Q: A phenylalanine sits on one helix of the killer suppression protein HigA from Shewanella, and a three-helix minibinder is modelled around it.

The target is: MEISFSSKELRVICEQQCEADRQLGESVARVLRARLTDLFAVERYDDMPLGNVRIAFIDSEECITIDIKDGVVMCLISGHMNTPRTLAKTIDWAKVSRLKLVYIGTNL

The starting binder is: SESVRLFLALMRTGVLARVFSERRLRKIFDQVEEIFIRNGASKEEMEEFYRLRAIILREAREREEAEQ

How does the binder sit?

A: Its first and third helices meet that phenylalanine, target F40, while its second lies by target R30, R33 and T37. All structures and effects here come from computation, not experiment.

Q: What do E2T and T13L do to the binder's affinity?

A: They lower it sharply, by prediction. On the first helix, binder T2 packs on target F5 but cannot make glutamate's salt bridge to target R11. Binder L13 keeps target Q17 and loses target R33. Either change could be responsible.

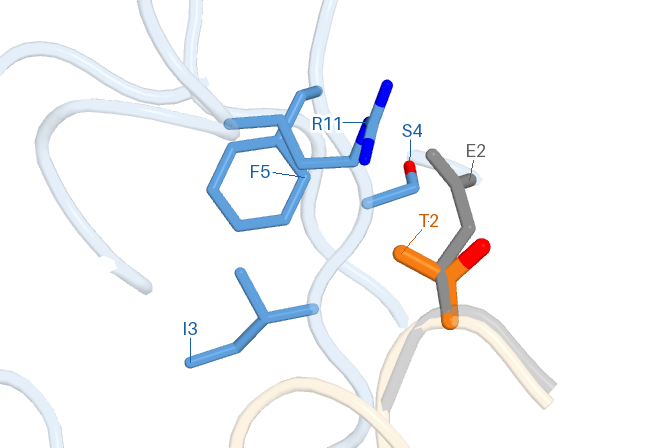
E2T near target F5 and R11, with the old side chain gray, the new one orange and the target blue. In every panel, a dashed line is a polar contact in that particular model; the text counts only contacts that most of the models share.

Q: Does binding get worse or better with T13R and R38N?

A: Much worse, the model says. Binder R13 gains a hydrogen bond to target Q17 but leaves target R33, whose like charge may repel it. On the third helix, position 38 loses only a faint touch on target E2.

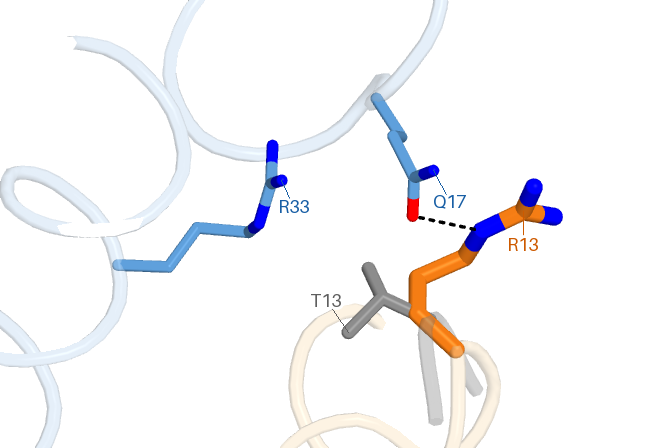
T13R with target Q17 and R33.

Q: Would Q31W and N39P hurt the binder's grip?

A: Yes, the predicted grip is far weaker. Binder W31 reaches target E43 and moves its hydrogen bond from the backbone of target A41 to that of F40. Binder P39 loses asparagine's hydrogen bond to target E2, and proline may also disturb the third helix.

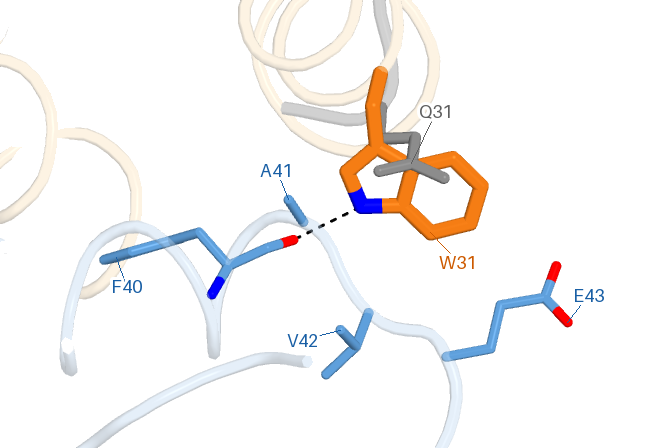
Q31W with target F40, A41 and E43.

Q: With S3T and Q31I, does it bind more tightly than the best design so far?

A: No, less tightly in the prediction. Binder T3 keeps serine's hydrogen bond to the backbone of target I3. Binder I31 still packs on target A41 but has no polar group to bond with it, and binder F7 loses target T37.

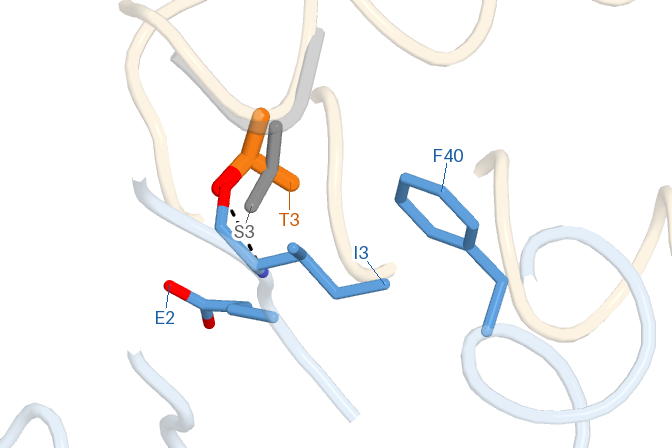
S3T with target E2, I3 and F40.

Q: Suppose only improvements count. Does F20W with R38N qualify?

A: It doesn't; computed binding drops steeply. Binder F20, in a loop, covers target A34, T37 and D38, while the larger tryptophan misses D38. Binder F7 and T13 lose contacts too, suggesting a shifted fit, though N38, which has no steady contact, may contribute.

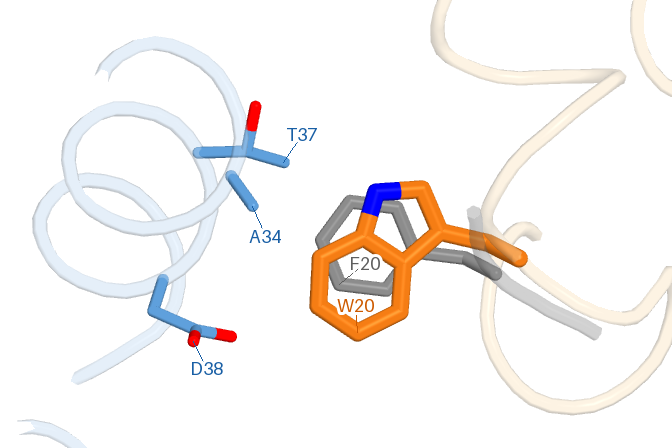
F20W with target A34, T37 and D38.

Q: What do R5Y, F20H and Q31Y do to affinity?

A: They are predicted to cut it heavily. Binder Y5 still packs on target E15 but lacks arginine's charge for the salt bridge. Binder H20 trades broad packing for a hydrogen bond to target T37. Binder Y31 reaches target E43 but gives up the bond to the backbone of target A41.

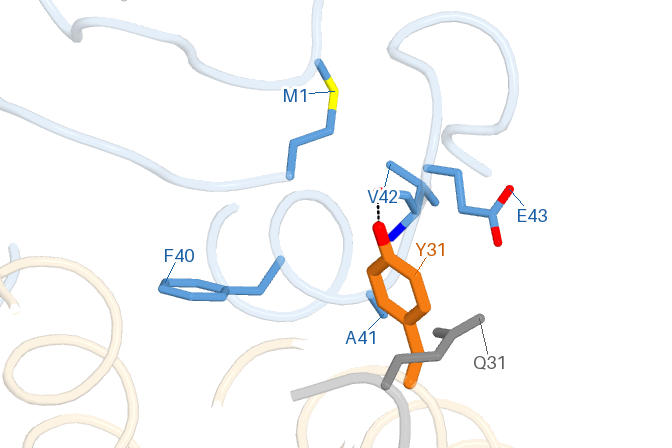
Q31Y with target F40, A41 and E43.

Q: Is it worse or better with S3G and R38K?

A: Most likely far worse. Binder G3 has no hydroxyl to bond with target I3, and K38 finds no lasting partner. Target F40 loses binder L6 and L10 and meets binder V32 and F36 instead, so the binder seems to shift.

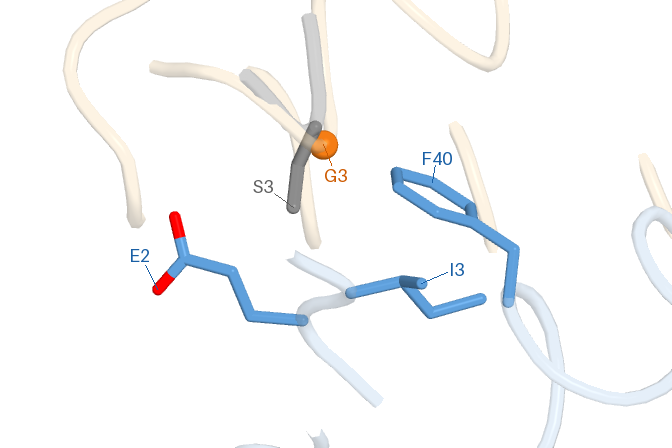
S3G with target E2, I3 and F40.

Q: Would L6I, F7W and N39S weaken its hold?

A: Yes, severely, and the model can no longer place the binder reliably. Binder L6 had touched target I3, F5, C14, E15 and F40, and binder F7 target T37 and F40. Different branching or a larger ring may not fit there, though shortening binder N39 also risks its hydrogen bond.

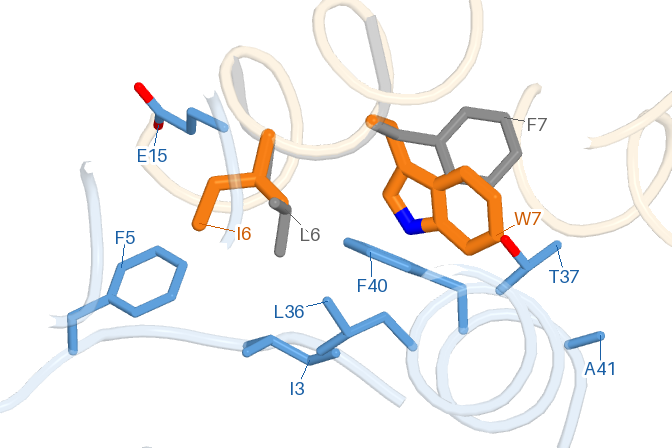
L6I and F7W laid onto the earlier design's pose, near target I3, F5, T37 and F40.

Q: Do R5H and L10F give tighter binding?

A: No, it is predicted to be far looser, with no trustworthy placement. Binder L10 had nestled against target R33, L36 and F40, where a rigid ring may be too bulky. Histidine is also a poor substitute for arginine opposite target E15.

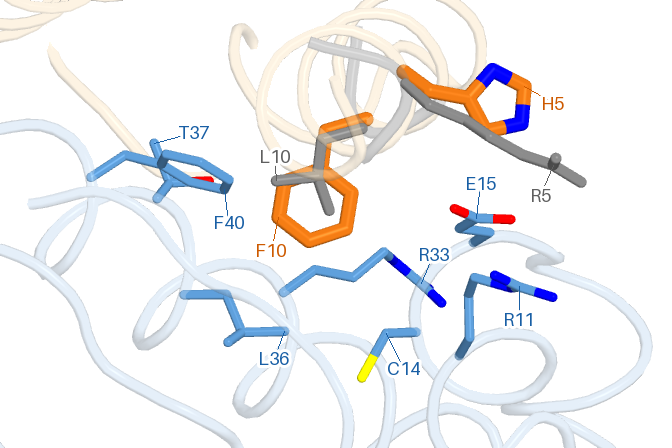
L10F and R5H with target E15, R33, L36 and F40.

Q: Does F7V with R24I make the cut?

A: It doesn't; expected binding plunges and the docking is uncertain. Valine offers less surface than binder F7 laid on target T37 and F40. Isoleucine cannot replace the salt bridge from binder R24, on the third helix, to target D38.

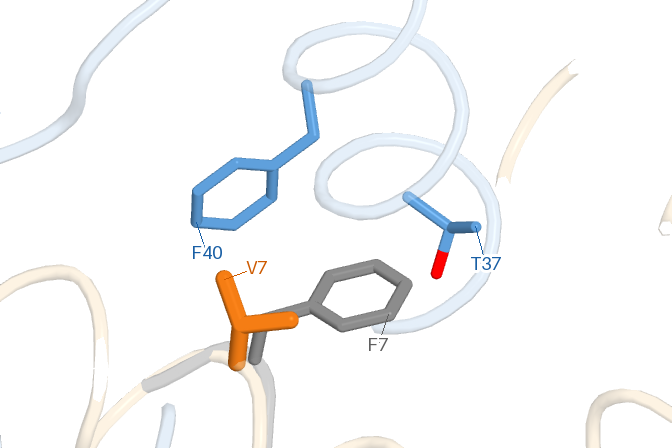
F7V laid onto the earlier design's pose, with target T37 and F40.

Q: How do E2Y, L10Y and R38M affect affinity?

A: They lower it greatly in the model, leaving no dependable arrangement to inspect. Binder position 2 loses its acid opposite target R11, and position 38 its positive charge. A ring at binder position 10 may again crowd target L36 and F40.

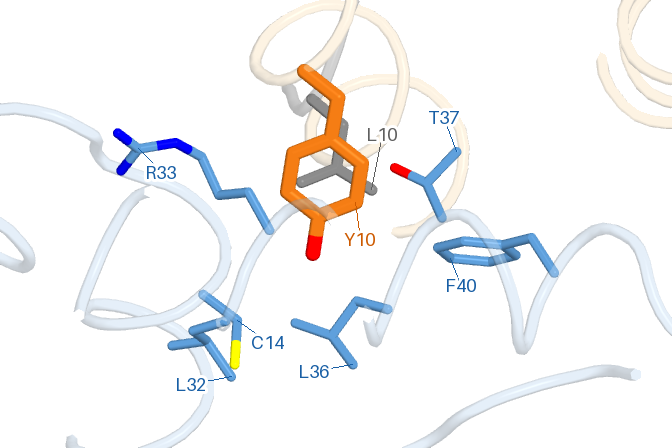
L10Y with target R33, L36 and F40.

Q: Worse or better with R5K and T13G?

A: Much worse, by prediction. Binder K5 keeps the charge but only grazes target E15, perhaps lacking arginine's reach. Binder G13 retains little of threonine's packing on target Q17 and R33, and glycine may loosen the helix.

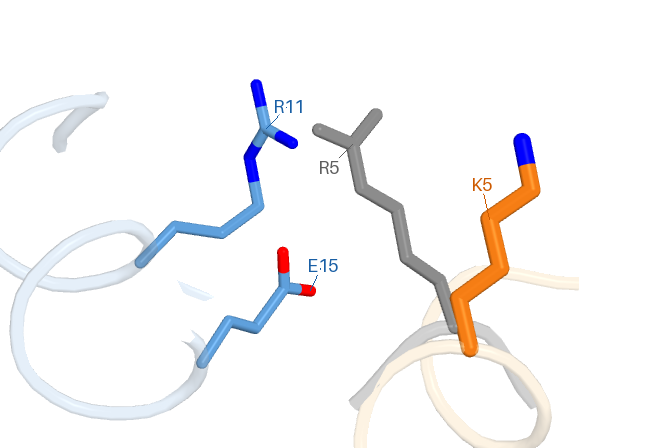
R5K with target R11 and E15.

Q: Would T13S and V15F hurt the grip?

A: No, they are predicted to improve it, and both are carried forward. Binder S13 only brushes target Q17 and R33. On the second helix, binder F15 packs on target R33 and A34, where valine met R30 and R33. The ring's broad face plausibly helps, but neither change is tried alone, and several contacts elsewhere shift.

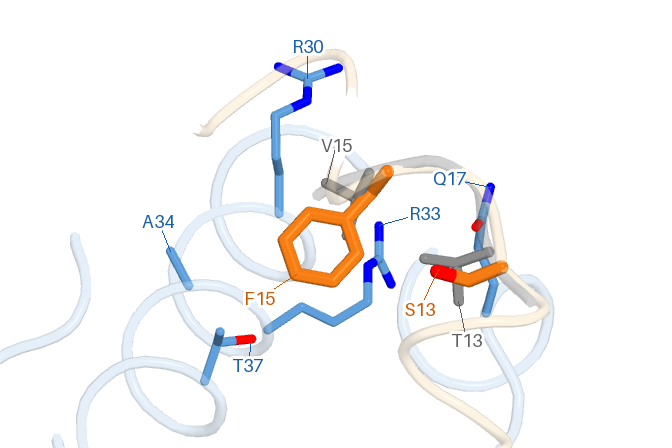
V15F and T13S with target Q17, R30, R33 and A34.

Q: Do L6A and F15I bind more tightly than this new best design so far?

A: No, far less tightly by computation, and the binder's position becomes unclear. Alanine probably leaves a gap where binder L6 met target I3, F5, C14 and F40. Isoleucine removes the ring lying on target R33 and A34.

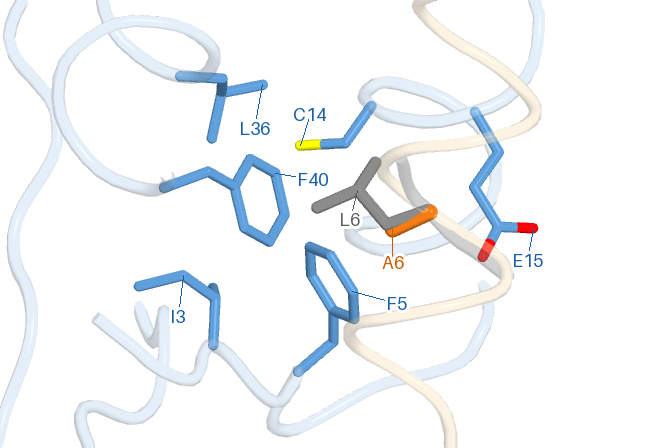
L6A with target I3, F5, C14 and F40.

Q: Does the set E2D, L16M and R18E count as an improvement?

A: It does; predicted binding goes up, and all three stay. Binder E2 had lost its salt bridge to target R11 in the best design so far, and D2 restores it. Binder R18 had no steady contact, whereas E18 pairs with target R30. Binder M16 packs on target T37 as leucine did. The charge pairs are a likely, though unisolated, cause.

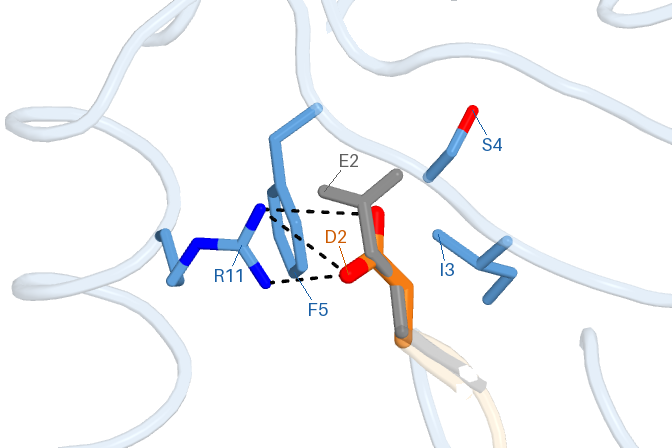
E2D with target S4 and R11.

Q: What do D2W and M16E do to affinity?

A: They reduce it sharply, the model predicts. Binder W2 packs on target R11 without a salt bridge. Binder E16 scarcely reaches target T37, where a nonpolar side chain seems better suited. Binder R38 also loses the salt bridge it now makes with target E2.

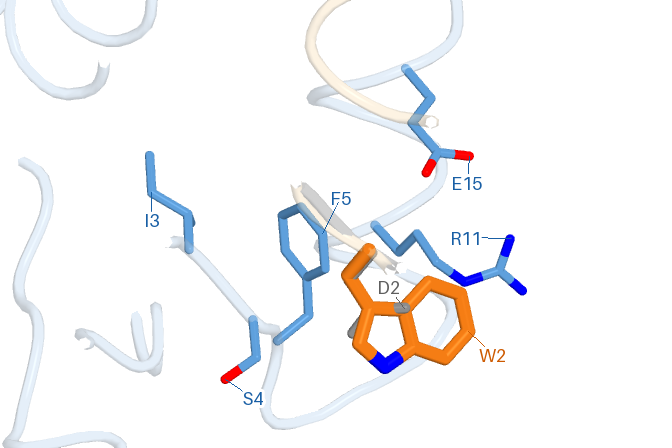
D2W with target S4 and R11.

Q: Which design comes out best overall?

A: The one carrying E2D, T13S, V15F, L16M and R18E. It is predicted to bind far better than the start, with a confidently modelled interface.

Its sequence is: SDSVRLFLALMRSGFMAEVFSERRLRKIFDQVEEIFIRNGASKEEMEEFYRLRAIILREAREREEAEQ

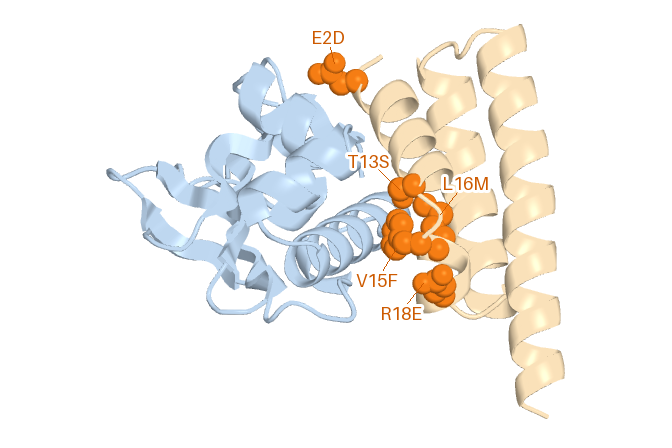
The final complex, target pale blue and binder pale orange, with side chains that differ from the start as orange spheres.

Q: So what does this target want from a binder?

A: The predictions favor a closely fitted nonpolar core around target F40, made of binder L6, F7 and L10. Along the same target helix, they favor phenylalanines at binder positions 15 and 20 and nonpolar side chains at 16 and 28, covering target R33, A34, T37 and A41.

Around that core they favor opposite charges: binder acids at 2 and 18 for target R11 and R30, and binder arginines at 5, 24 and 38 for target E15, D38 and E2. Binder S3 and N39 supply hydrogen bonds, and the best design has serine at 13 and glutamine at 31.

Every round combines changes, so each preference is an inference. The predictions argue against enlarging or shrinking the core residues, removing the charged partners, and putting glycine or proline into the contacting helices.